The target was a response regulator from Ignavibacteria, or possibly one domain of it.

Target sequence: MIGERKNILVVEDNRETQLIIKVALRDNYNVELINNAADAINVVRNNSFDIILLDVNLNGEGDGKDILTFLREKYNKTELPVIIMTAYDLSDEDKTFFNENANTFISKPIDKKIICSEIEKLIFN

Starting binder, a 66-residue minibinder: SFRREISRALYQKKSASVIEALLRRKLNDDIVRRLVAIYRLVRGELNDDDIEDLAEIIFSAVPASQ

Predicted structure:
């Protein structure tokens, strides 16, 4: 099991959400938590991840799009699945962008059963 | 201090009701409900670093988001 665990990158700046995700996932996955786009892009350049959980707005900006644009220049949706975490309904334009570039969406506040189920679908299928 | 009381209660794994009573001494109803909901989700799975993280989250909310 050790050394065969899947690696998850979580890009989220809200400390409450970070804590929930960390506690929900760390028994089964290696979880790395990053709170900004620049560090997330740097970490992906230097490390391998099996899936990314991505907040659409970091600090109230559209940095989620920037991260996802960078990722899709290098990896398709099968090579690196991305789950979008959002607190709101997205605009039609944002829905189109994320549907084309991300694999699925999860509503905040994070539900452990839902997040674990969606990760399993994407990593093990 | 309030932070020390919260940290001690978290390390002692006090019930959500005890945590709620402590939080209501310094925090408004909306913040208390949110933090208690988080505590109920994570309570049985917190390690020492998580407890310090949660204590920081709580303390940052006191008073009026300090």
């Amino acid at each position: 099991m050790i050394g065969e665990r899947k690696n998850i990158l979580v890009v989220e700046d809200n400390r409450e959400t970070q804590l929930i995700i960390k506690v929900a996932l760390r028994d089964n996955y290696n979880v790395e938590l990053i709170n900004n786009a620049a560090d997330a892009i740097n970490v992906v350049r230097n490390n391998s991840f099996d899936i990314i959980l991505l907040d659409v707005n970091l600090n109230g900006e559209g940095d989620g799009k920037d991260i996802l644009t960078f990722l899709r220049e290098k990896y398709n949706k099968t090579e690196l699945p991305v789950i979008i975490m959002t607190a709101y309904d997205l605009s039609d334009e944002d829905k189109t962008f994320f549907n084309e570039n991300a694999n699925t969406f999860i509503s905040k506040p994070i539900d452990k059963k839902i997040i674990c189920s969606e990760i399993e679908k994407l990593i093990f299928n | 201090s309030f932070r020390r009381e919260i940290s001690r209660a978290l390390y002692q794994k006090k019930s959500a009701s005890v945590i709620e009573a402590l939080l209501r001494r310094k925090l408004n109803d909306d913040i208390v409900r949110r933090l208690v909901a988080i505590y109920r989700l994570v309570r049985g799975e917190l390690n020492d670093d998580d407890i310090e993280d949660l204590a920081e989250i709580i303390f940052s909310a006191v008073p009026a988001s300090q």

The target site comprised helical residues Arg15, Glu16, Leu19, Ile20, Lys22, Val23, Arg26 and Lys112, with Pro109 and Ile110 in a loop. Its hydrophobic leucine, isoleucine and valine lay among charged side chains, facing the binder's third and fourth helices. All structures were computed, and every binding outcome is a prediction from a modelled interface rather than a measurement.

## Trial 1: Positions 34, 46 and 53

Asparagine in place of Arg34, phenylalanine in place of Leu46 and glycine in place of Asp53 were predicted to weaken binding greatly. Arg34 and Asp53 had formed salt bridges with the target's Glu16 and Lys22, which neutral replacements cannot supply. No reliable complex emerged, so new contacts were unknown.

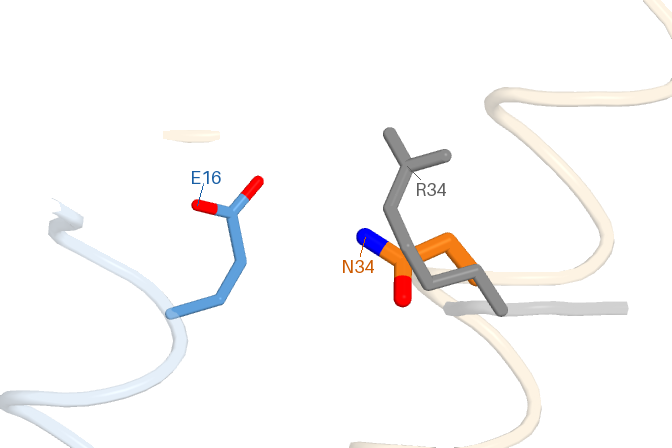
Asparagine in place of Arg34 near Glu16, with the old side chain gray, the new one orange and target residues blue. Only one of the repeated predictions is pictured each time, with dashes for its possible hydrogen bonds; the text counts only contacts that most of the models share.

## Trial 2: Positions 41, 54 and 56

With isoleucine in place of Leu41, glutamate in place of Leu54 and lysine in place of Glu56, predicted binding was far weaker. The binder could not be placed with confidence. Leu54 had rested against the target's Leu19, plausibly a poor setting for a charge.

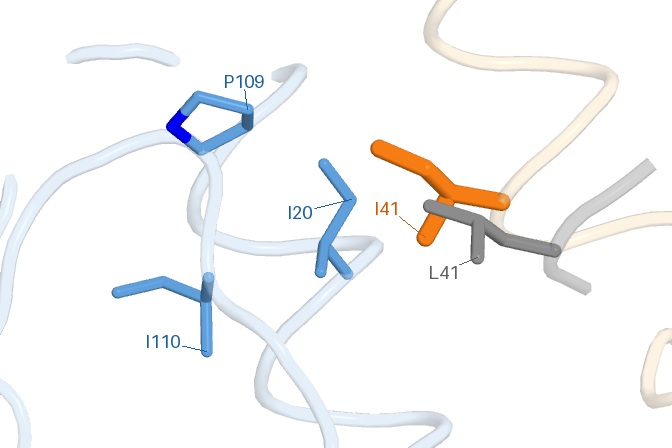
Isoleucine in place of Leu41, with target Ile20, Pro109 and Ile110.

## Trial 3: Positions 35, 38 and 57

Glutamine in place of Leu35, phenylalanine in place of Ile38 and tryptophan in place of Ile57 were expected to hurt badly. Ile38 had packed against the target's Glu16 and Ile20, and Ile57 against Arg15 and Glu16. Large rings may have crowded these spots, but the pose was too uncertain to tell.

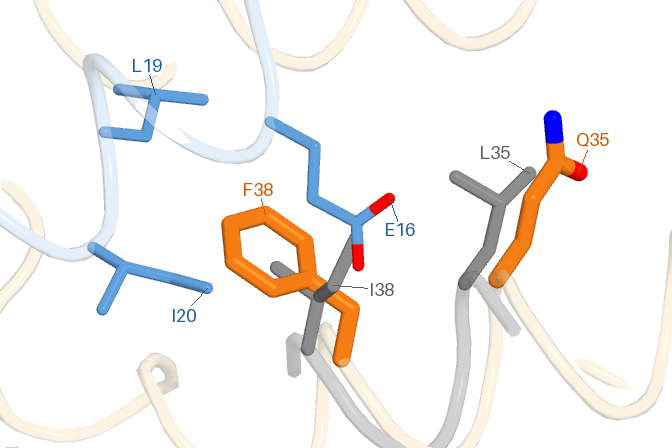
Phenylalanine in place of Ile38 and glutamine in place of Leu35, with target Glu16, Leu19 and Ile20.

## Trial 4: Positions 34, 45 and 57

Lysine in place of Arg34, isoleucine in place of Glu45 and serine in place of Ile57 were expected to reduce affinity sharply. No dependable pose resulted. Isoleucine could not reproduce Glu45's salt bridge with the target's Lys112, and serine offered less packing surface than Ile57.

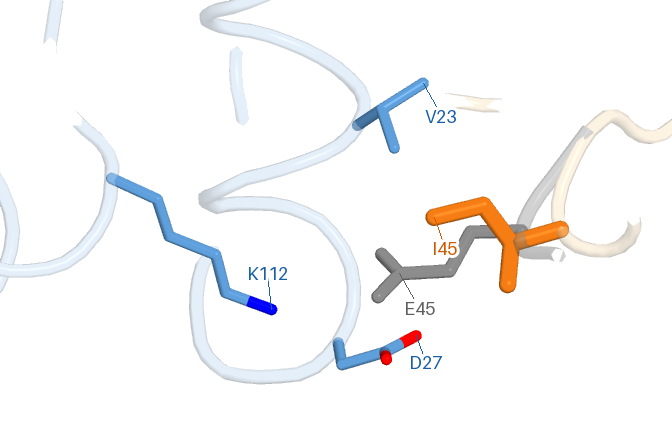
Isoleucine in place of Glu45, with target Val23, Asp27 and Lys112.

## Trial 5: Positions 47 and 57

Glutamate in place of Asn47 and arginine in place of Ile57 left predicted binding much weaker. Asn47 had only grazed the target's Arg26, whereas Ile57 had packed on Arg15. Repulsion between arginines was possible, though there was no trustworthy pose to check.

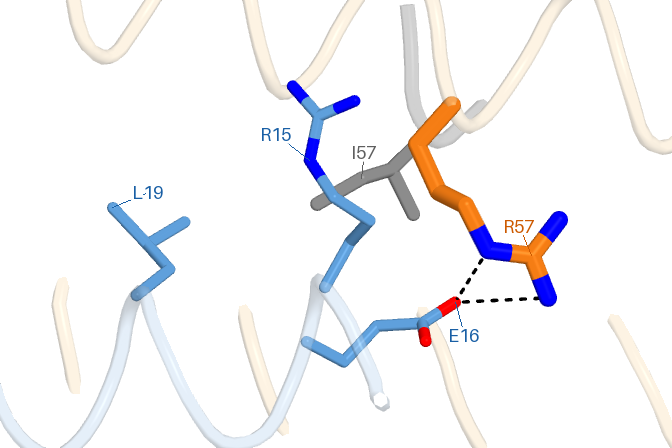
Arginine in place of Ile57, with target Arg15, Glu16 and Leu19.

## Trial 6: Positions 35 and 41

Arginine in place of Leu35 and lysine in place of Leu41 were predicted to weaken binding substantially. Both leucines had made only glancing contact. Arg35 gained a salt bridge with the target's Glu16, while Lys41 packed on Ile20 and hydrogen-bonded to the Ile110 backbone. However, the binder's Ile38 lost Ile20, suggesting that the polar gains cost hydrophobic packing.

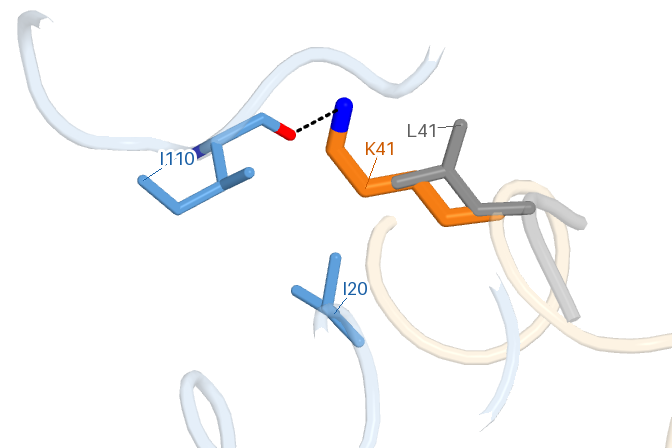
Lysine in place of Leu41, with target Ile20 and Ile110.

## Trial 7: Positions 38 and 45

Valine in place of Ile38 and phenylalanine in place of Glu45 were predicted to strengthen binding, and both entered the working design. Val38 still met the target's Glu16 and Ile20. Phe45 kept the Val23 packing and the backbone hydrogen bond to Arg26, but lost the Lys112 salt bridge. The binder's Leu35 and Leu41 now packed on Glu16 and Ile20, respectively, perhaps because the smaller valine let the helix settle closer.

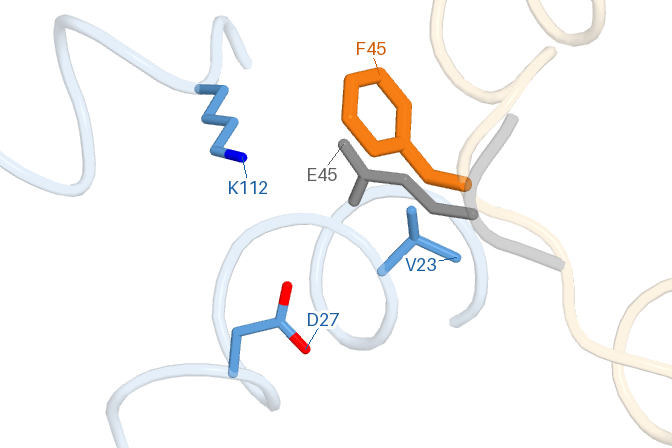
Phenylalanine in place of Glu45, with target Val23, Asp27 and Lys112.

## Trial 8: Positions 41, 45 and 56

Tyrosine in place of Leu41, tyrosine in place of Phe45 and phenylalanine in place of Glu56 were expected to hurt. Tyr41 kept the target's Ile20 and added a hydrogen bond to the Lys112 backbone, Tyr45 preserved its predecessor's contacts, and Phe56 packed on Arg15. These gains did not explain the decline.

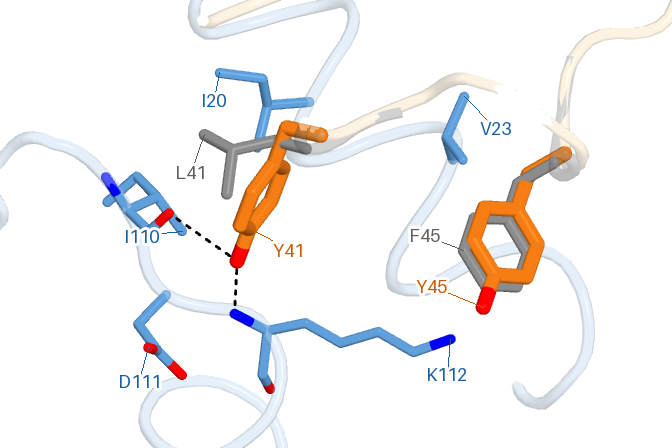
Tyrosines in place of Leu41 and Phe45, with target Ile20, Val23, Ile110, Asp111 and Lys112.

## Trial 9: Positions 35 and 50

With glutamate in place of Leu35 and leucine in place of Asp50, predicted binding was far weaker. Glu35 brought a like charge beside the target's Glu16. Leu50 packed on Leu19 and Lys22 but forfeited the salt bridges to Lys22 and Arg26. The binder's Asp49 paired with Arg26 instead, apparently without compensating, and Phe45 lost its backbone hydrogen bond.

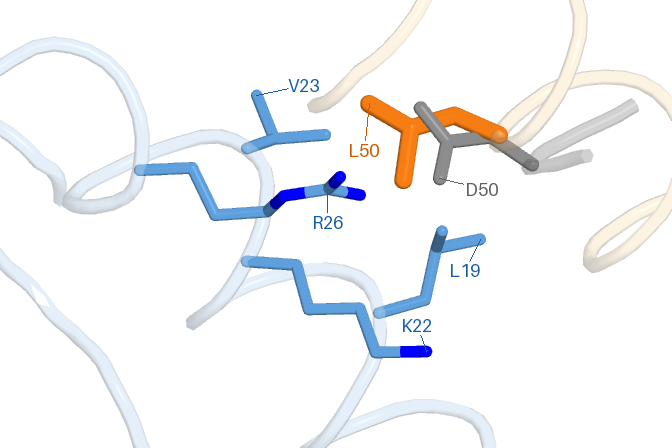
Leucine in place of Asp50, with target Leu19, Lys22, Val23 and Arg26.

## Trial 10: Positions 45, 46 and 63

Aspartate in place of Phe45, methionine in place of Leu46 and alanine in place of Pro63 were expected to enhance affinity. All were carried forward. Asp45 retained the contacts with the target's Val23 and Arg26 and restored the Lys112 salt bridge, while the binder's Asp50 gained packing on Val23. Met46 only brushed the target and Ala63 made no lasting contact, so the charge pair was a plausible but unproven cause.

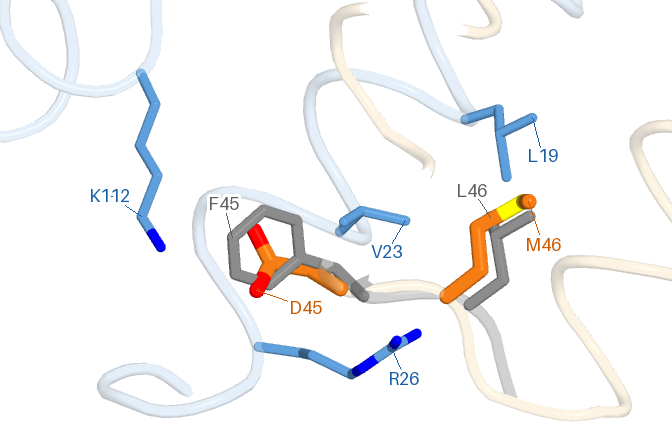
Aspartate in place of Phe45 and methionine in place of Leu46, with target Leu19, Val23, Arg26 and Lys112.

## Trial 11: Positions 45, 50 and 57

Isoleucine in place of Asp45, alanine in place of Asp50 and leucine in place of Ile57 were predicted to weaken binding greatly. Leu57 packed as before, but the salt bridges to the target's Lys22, Arg26 and Lys112 vanished. A new hydrogen bond from the binder's Asn47 to Arg26 seemed a poor substitute.

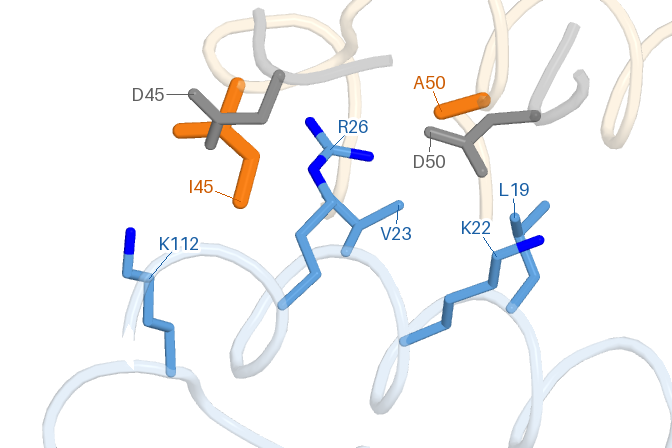
Isoleucine in place of Asp45 and alanine in place of Asp50, with target Leu19, Lys22, Val23, Arg26 and Lys112.

## Trial 12: Positions 38, 56 and 57

Leucine in place of Val38, aspartate in place of Glu56 and valine in place of Ile57 were expected to reduce affinity. Positions 38 and 57 kept their partners, and Asp56 gained a salt bridge with the target's Arg15. The contacts left the loss unexplained, though side-chain shape may have mattered.

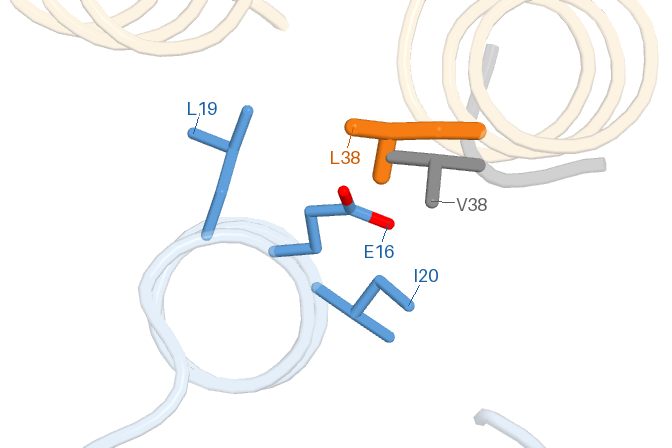
Leucine in place of Val38, with target Glu16, Leu19 and Ile20.

## Trial 13: Positions 41, 50 and 56

Aspartate in place of Leu41, glycine in place of Asp50 and aspartate in place of Glu56 were expected to hurt severely. Asp41 scarcely reached the target's Ile20, and Gly50 gave up both packing and salt bridges. The binder's Asn47 and Asp49 picked up Arg26 and Lys22, respectively, which apparently fell short.

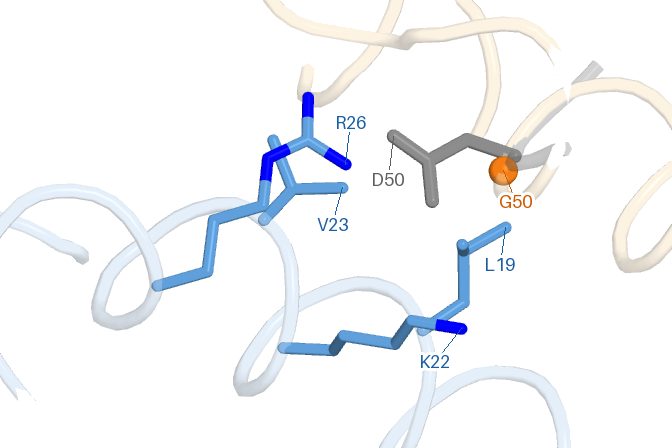
Glycine in place of Asp50, with target Leu19, Lys22, Val23 and Arg26.

## Trial 14: Positions 45, 47 and 54

Tyrosine in place of Asp45, glycine in place of Asn47 and isoleucine in place of Leu54 made predicted binding much weaker. Tyr45 packed on the target's Lys112 instead of pairing with its charge, while Ile54 still met Leu19. The lost salt bridge may have contributed, although Phe45 had managed without it.

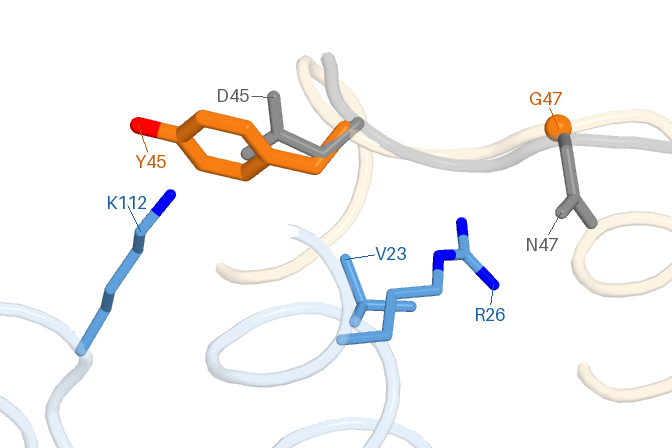
Tyrosine in place of Asp45 and glycine in place of Asn47, with target Val23, Arg26 and Lys112.

## Trial 15: Positions 46 and 50

Glutamate in place of Met46 and tryptophan in place of Asp50 were expected to reduce affinity steeply. Despite its bulk, Trp50 only skimmed the target and lost the salt bridges. The binder's Asp45 traded Lys112 for Arg26, lost its backbone hydrogen bond and approached the target's like-charged Asp27, suggesting a shifted interface.

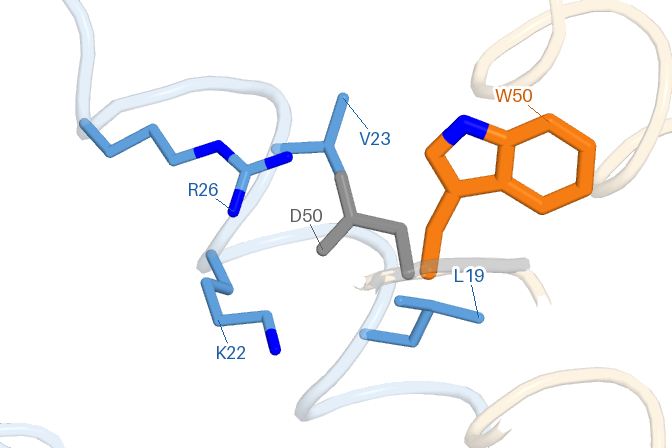
Tryptophan in place of Asp50, with target Leu19, Lys22, Val23 and Arg26.

## Trial 16: Positions 44, 51 and 53

Aspartate in place of Gly44, alanine in place of Ile51 and glutamate in place of Asp53 were expected to help, and all were kept. Positions 44 and 51 had no stable target contact before or after. The longer Glu53 exchanged the Lys22 salt bridge for packing on the target's Leu19, which the binder's Val42 also gained, while Asp45 lost Val23. Better coverage of Leu19 may have been responsible, though no mutation was tested alone.

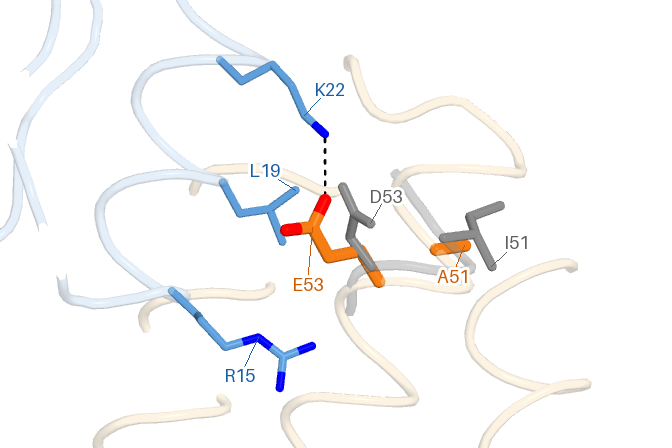
Glutamate in place of Asp53 and alanine in place of Ile51, with target Arg15, Leu19 and Lys22.

## The final design

The best design combined the mutations of trials 7, 10 and 16, with a confidently modelled interface and far stronger predicted binding than the start.

Final sequence: SFRREISRALYQKKSASVIEALLRRKLNDDIVRRLVAVYRLVRDDMNDDDAEELAEIIFSAVAASQ

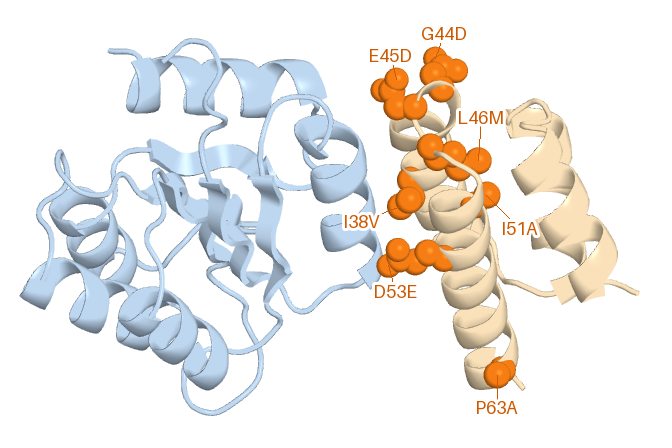
The final complex, with the target pale blue, the binder pale orange and side chains differing from the start as orange spheres.

Because mutations came in groups, preferences at single positions remained inferences. The predictions favored aliphatic packing on the target's Leu19, Ile20 and Val23, supplied by the binder's Val38, Leu41, Val42 and Leu54, with help from the stem of Glu53. Ile57 covered the target's Arg15 and Glu16.

Around this patch, the predictions favored complementary charges: the binder's Arg34 against Glu16, Asp45 against Lys112, and Asp50 against Lys22 and Arg26. Every variant lacking Asp50 fared far worse, whereas position 45 tolerated phenylalanine, which preserved the backbone hydrogen bond to Arg26. The predictions argued against charges at binder positions 35, 41, 54 and 57, larger side chains than valine at 38, and adding polar contacts at the expense of existing packing.